Target, the flagellar protein FlgN from Spirochaetota: MNMDLFHRFFQHVTSEIAALDYFVEQQRGMSGAIRQRTWPQLERAMQQANLAATMVAEAEAGRCRLWQDLLQELKLPANSDSTSVCAAVPSAYRSLVTGACRGLRGATSRAKLENEALRAFSGGMADNLAKVINELFPDKRGTIYGKTGSKRVAGQAPIVLDTAF

Starting binder, an 83-residue minibinder: SDAERAALERRLHEEMTAALAFLGMFVDDDLRPAYRRIQRMIRDLMRRLDRGGDDDDDELRRMAFEILREMRELARRIEAKNR

Here is the predicted structure of the unmutated complex.
Amino acid sequence: MNMDLFHRFFQHVTSEIAALDYFVEQQRGMSGAIRQRTWPQLERAMQQANLAATMVAEAEAGRCRLWQDLLQELKLPANSDSTSVCAAVPSAYRSLVTGACRGLRGATSRAKLENEALRAFSGGMADNLAKVINELFPDKRGTIYGKTGSKRVAGQAPIVLDTAF
Amino acid sequence: SDAERAALERRLHEEMTAALAFLGMFVDDDLRPAYRRIQRMIRDLMRRLDRGGDDDDDELRRMAFEILREMRELARRIEAKNR
């Protein structure tokens, strides 16, 4: 068994998990900055989230290359799953493989959930934009002609959060 | 007043920039042209606001809502790709 290959694989998994958790931390910072209307803080958090996304992509690519090297070392098909690897490795490495896969699955799930929550929050940003546009450029046609209680102000259509993300 | 209008214009620019930057986190190569087009629309609107023509407010309003519409469409396309 090539111990160096396993060691490098687990290092890449650990780095990928750390990058994903850093991405989540920056997304939470973005949510806070939006609620507080602190736009320089929002810009900094977005820049760090973009950096974290790059780090995740690089760590994923490295992990995928090492995973293929591991499968070749174990003489397994290129599309083998972690169950096949666990059956092929010495029992001392089985818990490391399952732990790495579980850890990565957890970090990926946390990043997806936070991402979905932040997208749901973006519907509020669209509402705020519509309000600013209406305040800056009032709808003169609707205001001038609409003396009844049935008119609707342009840009005030209901926004369903799930529809916007 | 001129001061109140200038403050609203700055707020509009800041909020459009923030909203587009937020969407940009989810944009891949396939959606990047749409993202860049919205960026250009925002820059064009801001240049027109800086020139100061009061008689174009109906056109400026249409431009601003078109930007918002394009942002909503980009968000919809991002959501569709995640399925």

The site spans two helical stretches of the target, one around M30, W39 and M46 and another from N115 to L136, followed by a loop carrying F137. The binder meets it mainly with helices 1 and 3. All structures and changes in binding here come from computation, not experiment. Each round mutates the binder and is compared with the parent, the best design so far.

What happens with L to T at position 12 and F to W at position 65?

Prediction: The modelled interface holds steady, and the parent stays. T12 keeps the target's L136 but loses V132, while W65 adds N134 to its neighbours A130 and I133. A small loss and a small gain may cancel.

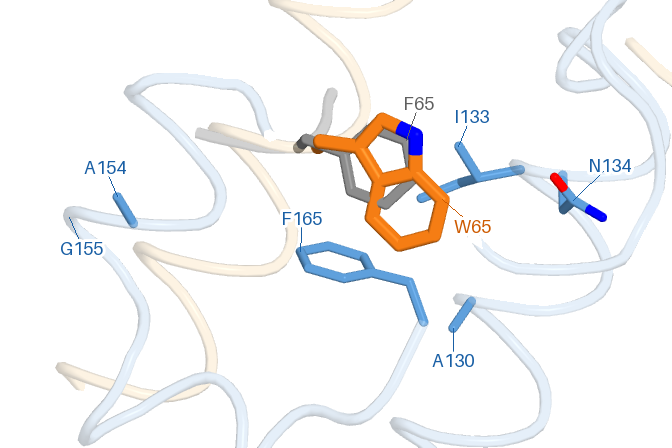
F to W at position 65 near A130, I133 and N134, with the old side chain gray, the new one orange and target residues blue. Here and below, any dashes link polar atoms that lie close in one sampled model; the description keeps to bonds found in a majority of the models.

How about A to M at position 18 and Y to H at position 35?

Prediction: The modelled interface improves, and both mutations carry forward. A18 touched only the target's W39, whereas the longer methionine also reaches L42 and E43. Position 35 makes no lasting contact either way, so filling this largely hydrophobic patch is the likelier cause.

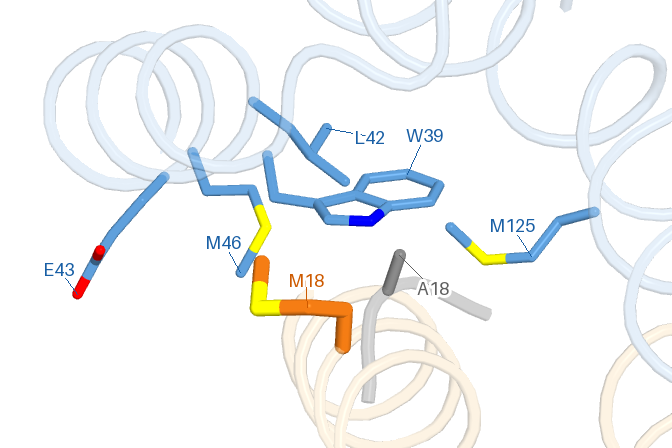
A to M at position 18, near target W39, L42 and E43.

What follows from R to I at position 5 and M to Y at position 25?

Prediction: Little changes, so the parent remains. I5 only grazes the target's L136, which arginine lay against. Y25 keeps target M30 and A49 and trades M46 for N50, apparently an even exchange.

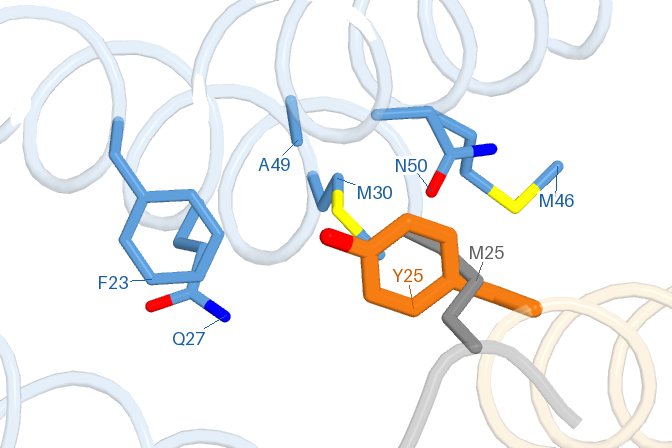
M to Y at position 25, near target M30, M46, A49 and N50.

What about E to I at position 15, A to G at position 21 and F to H at position 26?

Prediction: The modelled interface deteriorates sharply, and the mutations are dropped. I15 keeps the target's L129 but loses W39, and the binder shifts position. Positions 21 and 26 make only faint contact before and after, though glycine could destabilize helix 1.

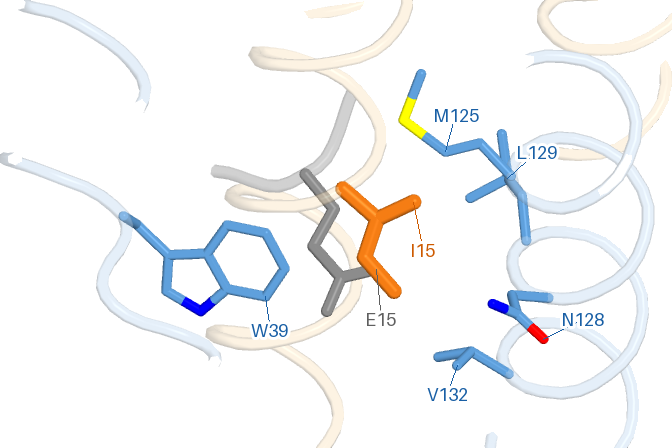
E to I at position 15, near target W39 and L129.

How do E to M at position 9 and E to R at position 79 fare?

Prediction: The modelled interface is about the same, leaving the parent in place. M9 rests against the target's L136 as glutamate did. R79 gives up target L118 and merely brushes R119, which shares its charge.

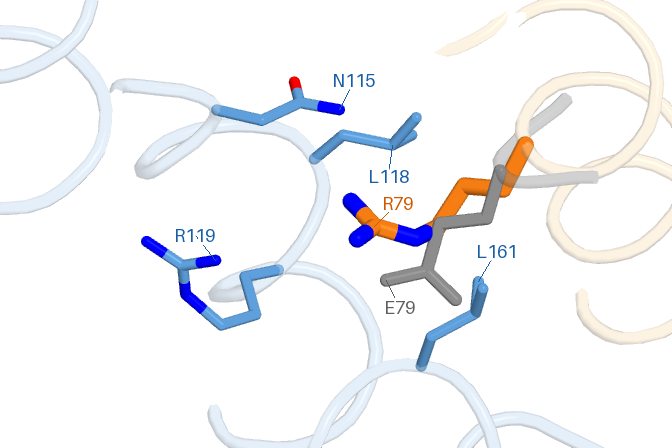
E to R at position 79, near target L118 and R119.

What comes of L to N at position 8, A to W at position 19 and F to M at position 65?

Prediction: There is no real change, and the parent stays. W19 extends from the target's M125 to A126 and L129. However, N8 loosens its hold on E135 and L136, M65 loses A130, and the binder's R72 loses its salt bridge to D127, which may offset any gain.

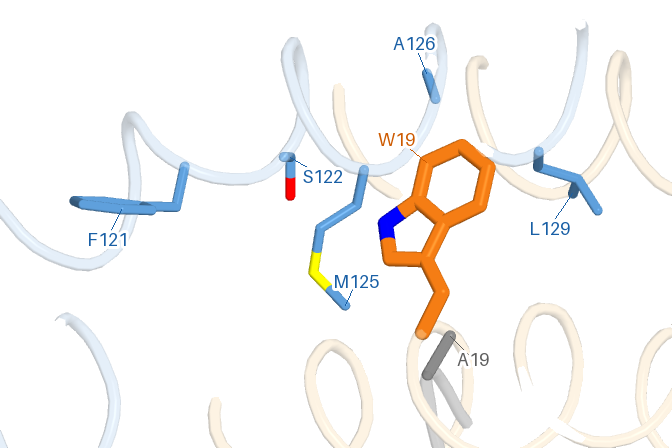
A to W at position 19, near target M125, A126 and L129.

And E to Q at position 9, R to S at position 72 and I to V at position 78?

Prediction: This set is discarded, as the modelled interface deteriorates. Q9 still touches the target's L136, but S72 loses A126 and the D127 salt bridge, V78 loses L118, and the binder moves. The shortened side chains on helix 3 are the natural suspects.

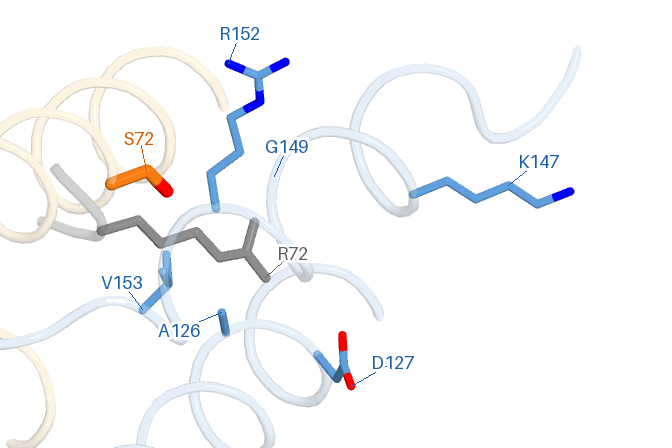
R to S at position 72, near target A126 and D127.

What do E to L at position 15 and F to M at position 22 do?

Prediction: The modelled interface deteriorates, so the parent is kept. L15 exchanges the target's W39 for V132. M22 retains I34, L118 and F121 but loses M30 and A117, suggesting that it fills this hydrophobic pocket less well than a ring.

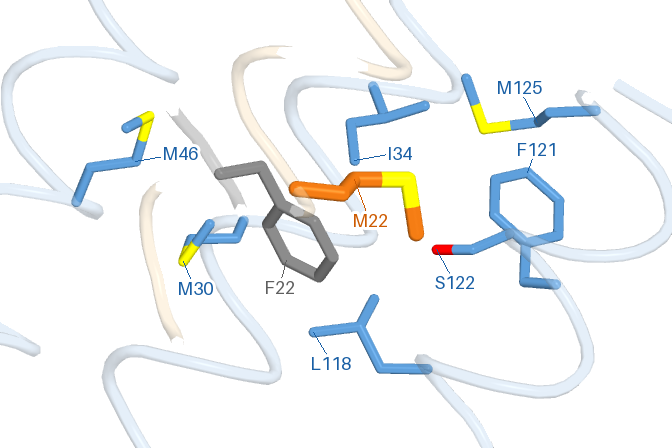
F to M at position 22, near target M30, I34, L118 and F121.

What is the effect of A to M at position 19 and M to L at position 71?

Prediction: We get a new parent, because the modelled interface improves. Alanine reached only the target's M125, while M19 spans S122, M125 and A126. Position 71 hardly meets the target in either form, so better coverage from position 19 probably explains the gain.

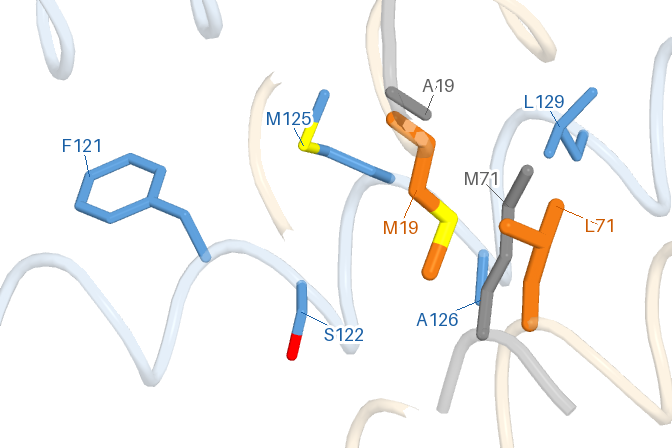
A to M at position 19 and M to L at position 71, near target S122, M125, A126 and L129.

How about R to I at position 11 and R to W at position 72?

Prediction: The modelled interface deteriorates, and neither mutation survives. I11 removes a like-charge encounter with the target's R37, but also a salt bridge to E135. W72 adds contact with S122, G123 and L161 while giving up the D127 salt bridge. The extra surface seems not to repay the lost charge pairs.

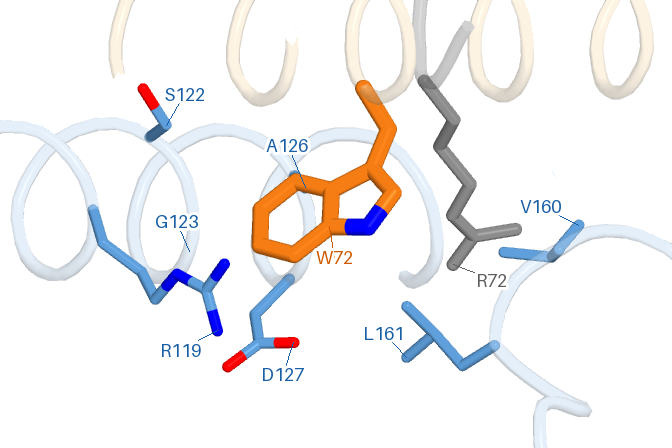
R to W at position 72, near target S122, G123, A126, D127 and L161.

What happens with F to Y at position 22 and I to D at position 78?

Prediction: The parent stays, since the modelled interface deteriorates. Y22 keeps the pocket contacts and hydrogen-bonds to the backbone of target L118 and R119, while D78 gains a salt bridge to R119. These contacts do not explain the result, though burying a hydroxyl or replacing isoleucine with a charge may carry a cost.

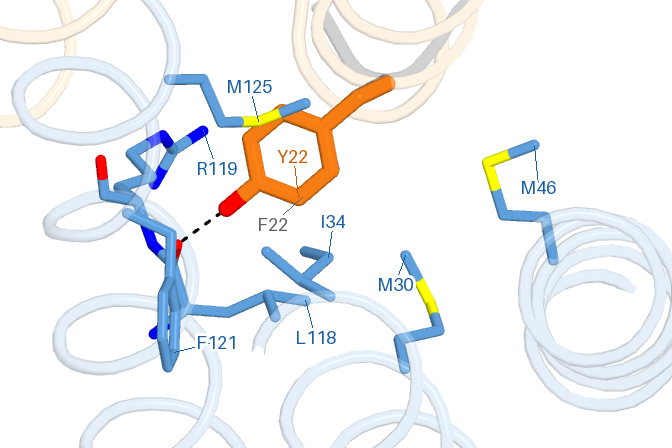
F to Y at position 22, near target M30, I34, L118 and R119.

What about M to N at position 18 and F to M at position 65?

Prediction: The modelled interface deteriorates, and the pair is set aside. N18 keeps the target's W39 but loses L42, while position 65 touches I133 as before. A short polar side chain probably suits the patch around W39 poorly.

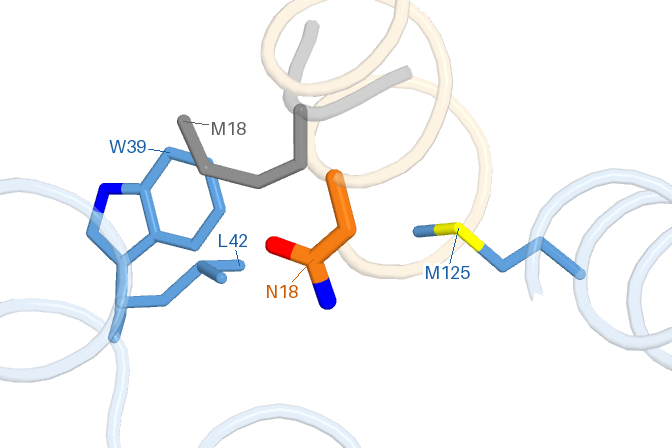
M to N at position 18, near target W39 and L42.

How do L to M at position 60 and R to K at position 61 fare?

Prediction: The modelled interface stays level, and the parent continues. Both positions still lie against the target's F137, and K61 keeps the hydrogen bond to its backbone. The lost contacts with N134 and D139 appear dispensable here.

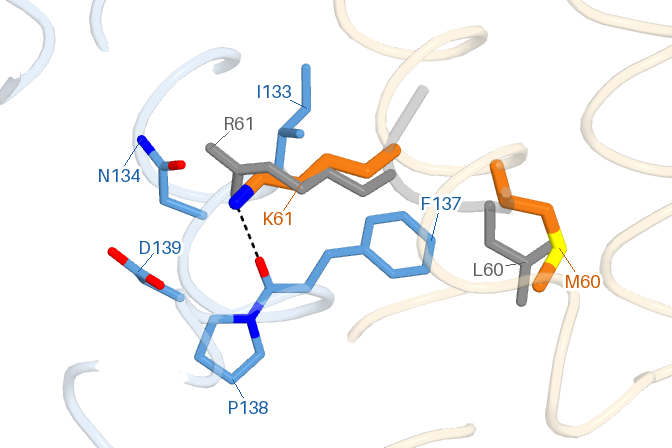
L to M at position 60 and R to K at position 61, near target N134, F137 and D139.

What follows from E to F at position 14 and L to M at position 68?

Prediction: Both are dropped, as the modelled interface deteriorates. F14 touches only the target's W39, just as glutamate did. M68 keeps A126, L129 and A130 but loses I133, so branched leucine may fit this surface better.

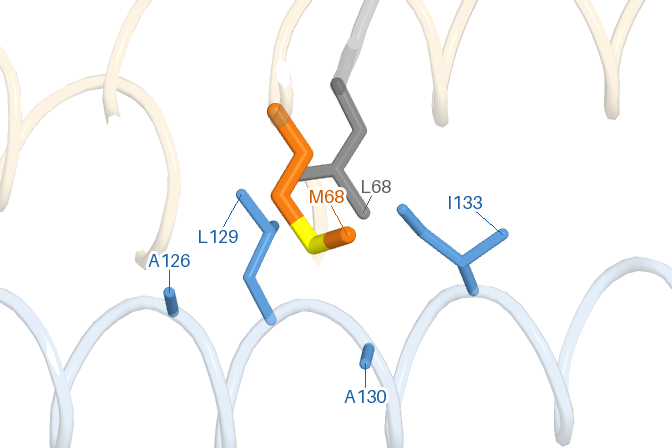
L to M at position 68, near target A126, L129, A130 and I133.

And M to L at position 19, D to E at position 57 and F to M at position 65?

Prediction: The modelled interface improves, and all three join the parent. Each keeps its target partners: S122, M125 and A126 for L19, F137 for E57, and I133 for M65. Elsewhere, the binder's E79 gains a salt bridge to R119. That or a subtly better fit may help, but no single mutation can be credited.

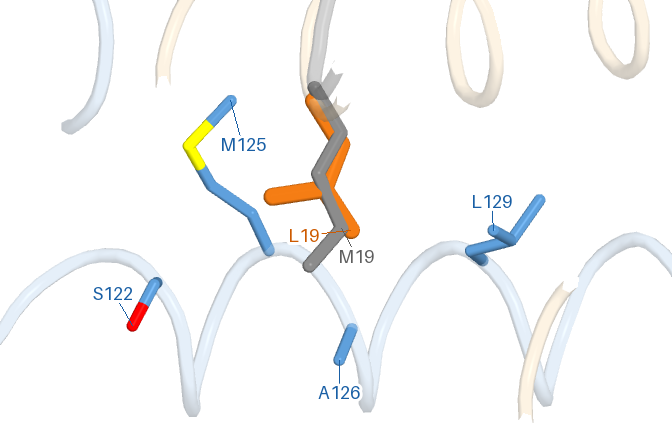
M to L at position 19, near target S122, M125 and A126.

What comes of E to D at position 14, M to I at position 18 and L to Q at position 19?

Prediction: With the modelled interface essentially unchanged, the parent remains. D14 loses the target's W39, while I18 keeps W39 and L42 and adds E43. Q19 loses S122 but hydrogen-bonds to the backbone of M125 and A126, which may compensate for its polarity.

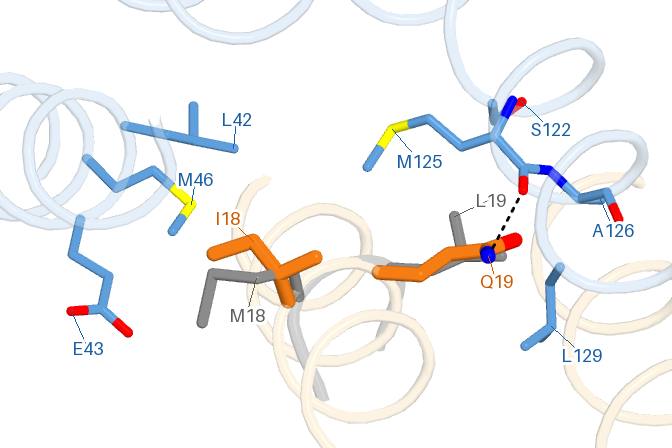
M to I at position 18 and L to Q at position 19, near target L42, E43, M125 and A126.

What do L to N at position 8, L to A at position 12 and D to Y at position 58 do?

Prediction: The modelled interface is much as before, and the parent stands. N8 keeps the target's L136 but loses E135, A12 only skims V132 and L136, and position 58 has no lasting contact either way. This end of helix 1 seems tolerant.

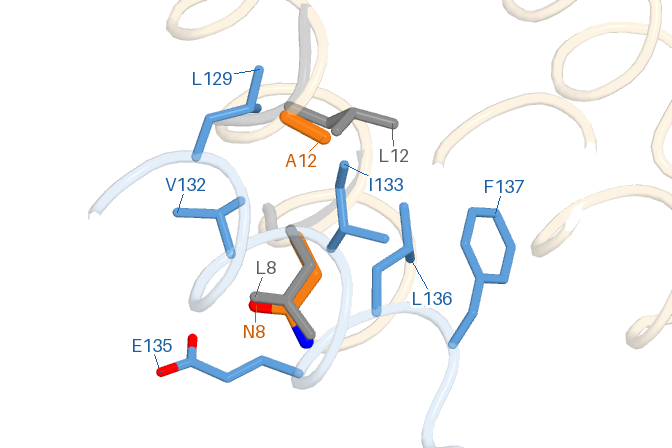
L to N at position 8 and L to A at position 12, near target V132, E135 and L136.

The best design comes from round 15 and carries M18, L19, H35, E57, M65 and L71. Its modelled interface is far better than the starting one and is predicted with confidence.

Final binder: SDAERAALERRLHEEMTMLLAFLGMFVDDDLRPAHRRIQRMIRDLMRRLDRGGDDDEDELRRMAMEILRELRELARRIEAKNR

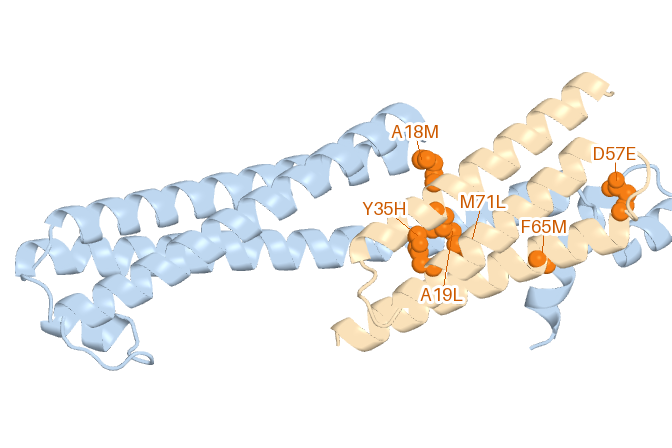
The final complex, with the target pale blue, the binder pale orange and side chains that differ from the start as orange spheres.

For this target, the predictions favor a hydrophobic core along binder helix 1: methionine or isoleucine at position 18 against target W39 and L42, a medium-sized side chain such as leucine at 19 across M125 and A126, and phenylalanine at 22 between M30, I34 and L118. On helix 3, they favor leucine at 68 against target L129 and I133, arginine or lysine at 61 for the F137 backbone, and arginine at 72 opposite D127. Binder positions 5, 8, 9 and 12, around target L136, look more forgiving.

The predictions argue against a short polar residue at binder position 18, methionine or tyrosine at 22, and replacing E15, R72 or I78, although each was tried only alongside other mutations. Extra bulk or extra hydrogen bonds do not by themselves ensure a better modelled interface.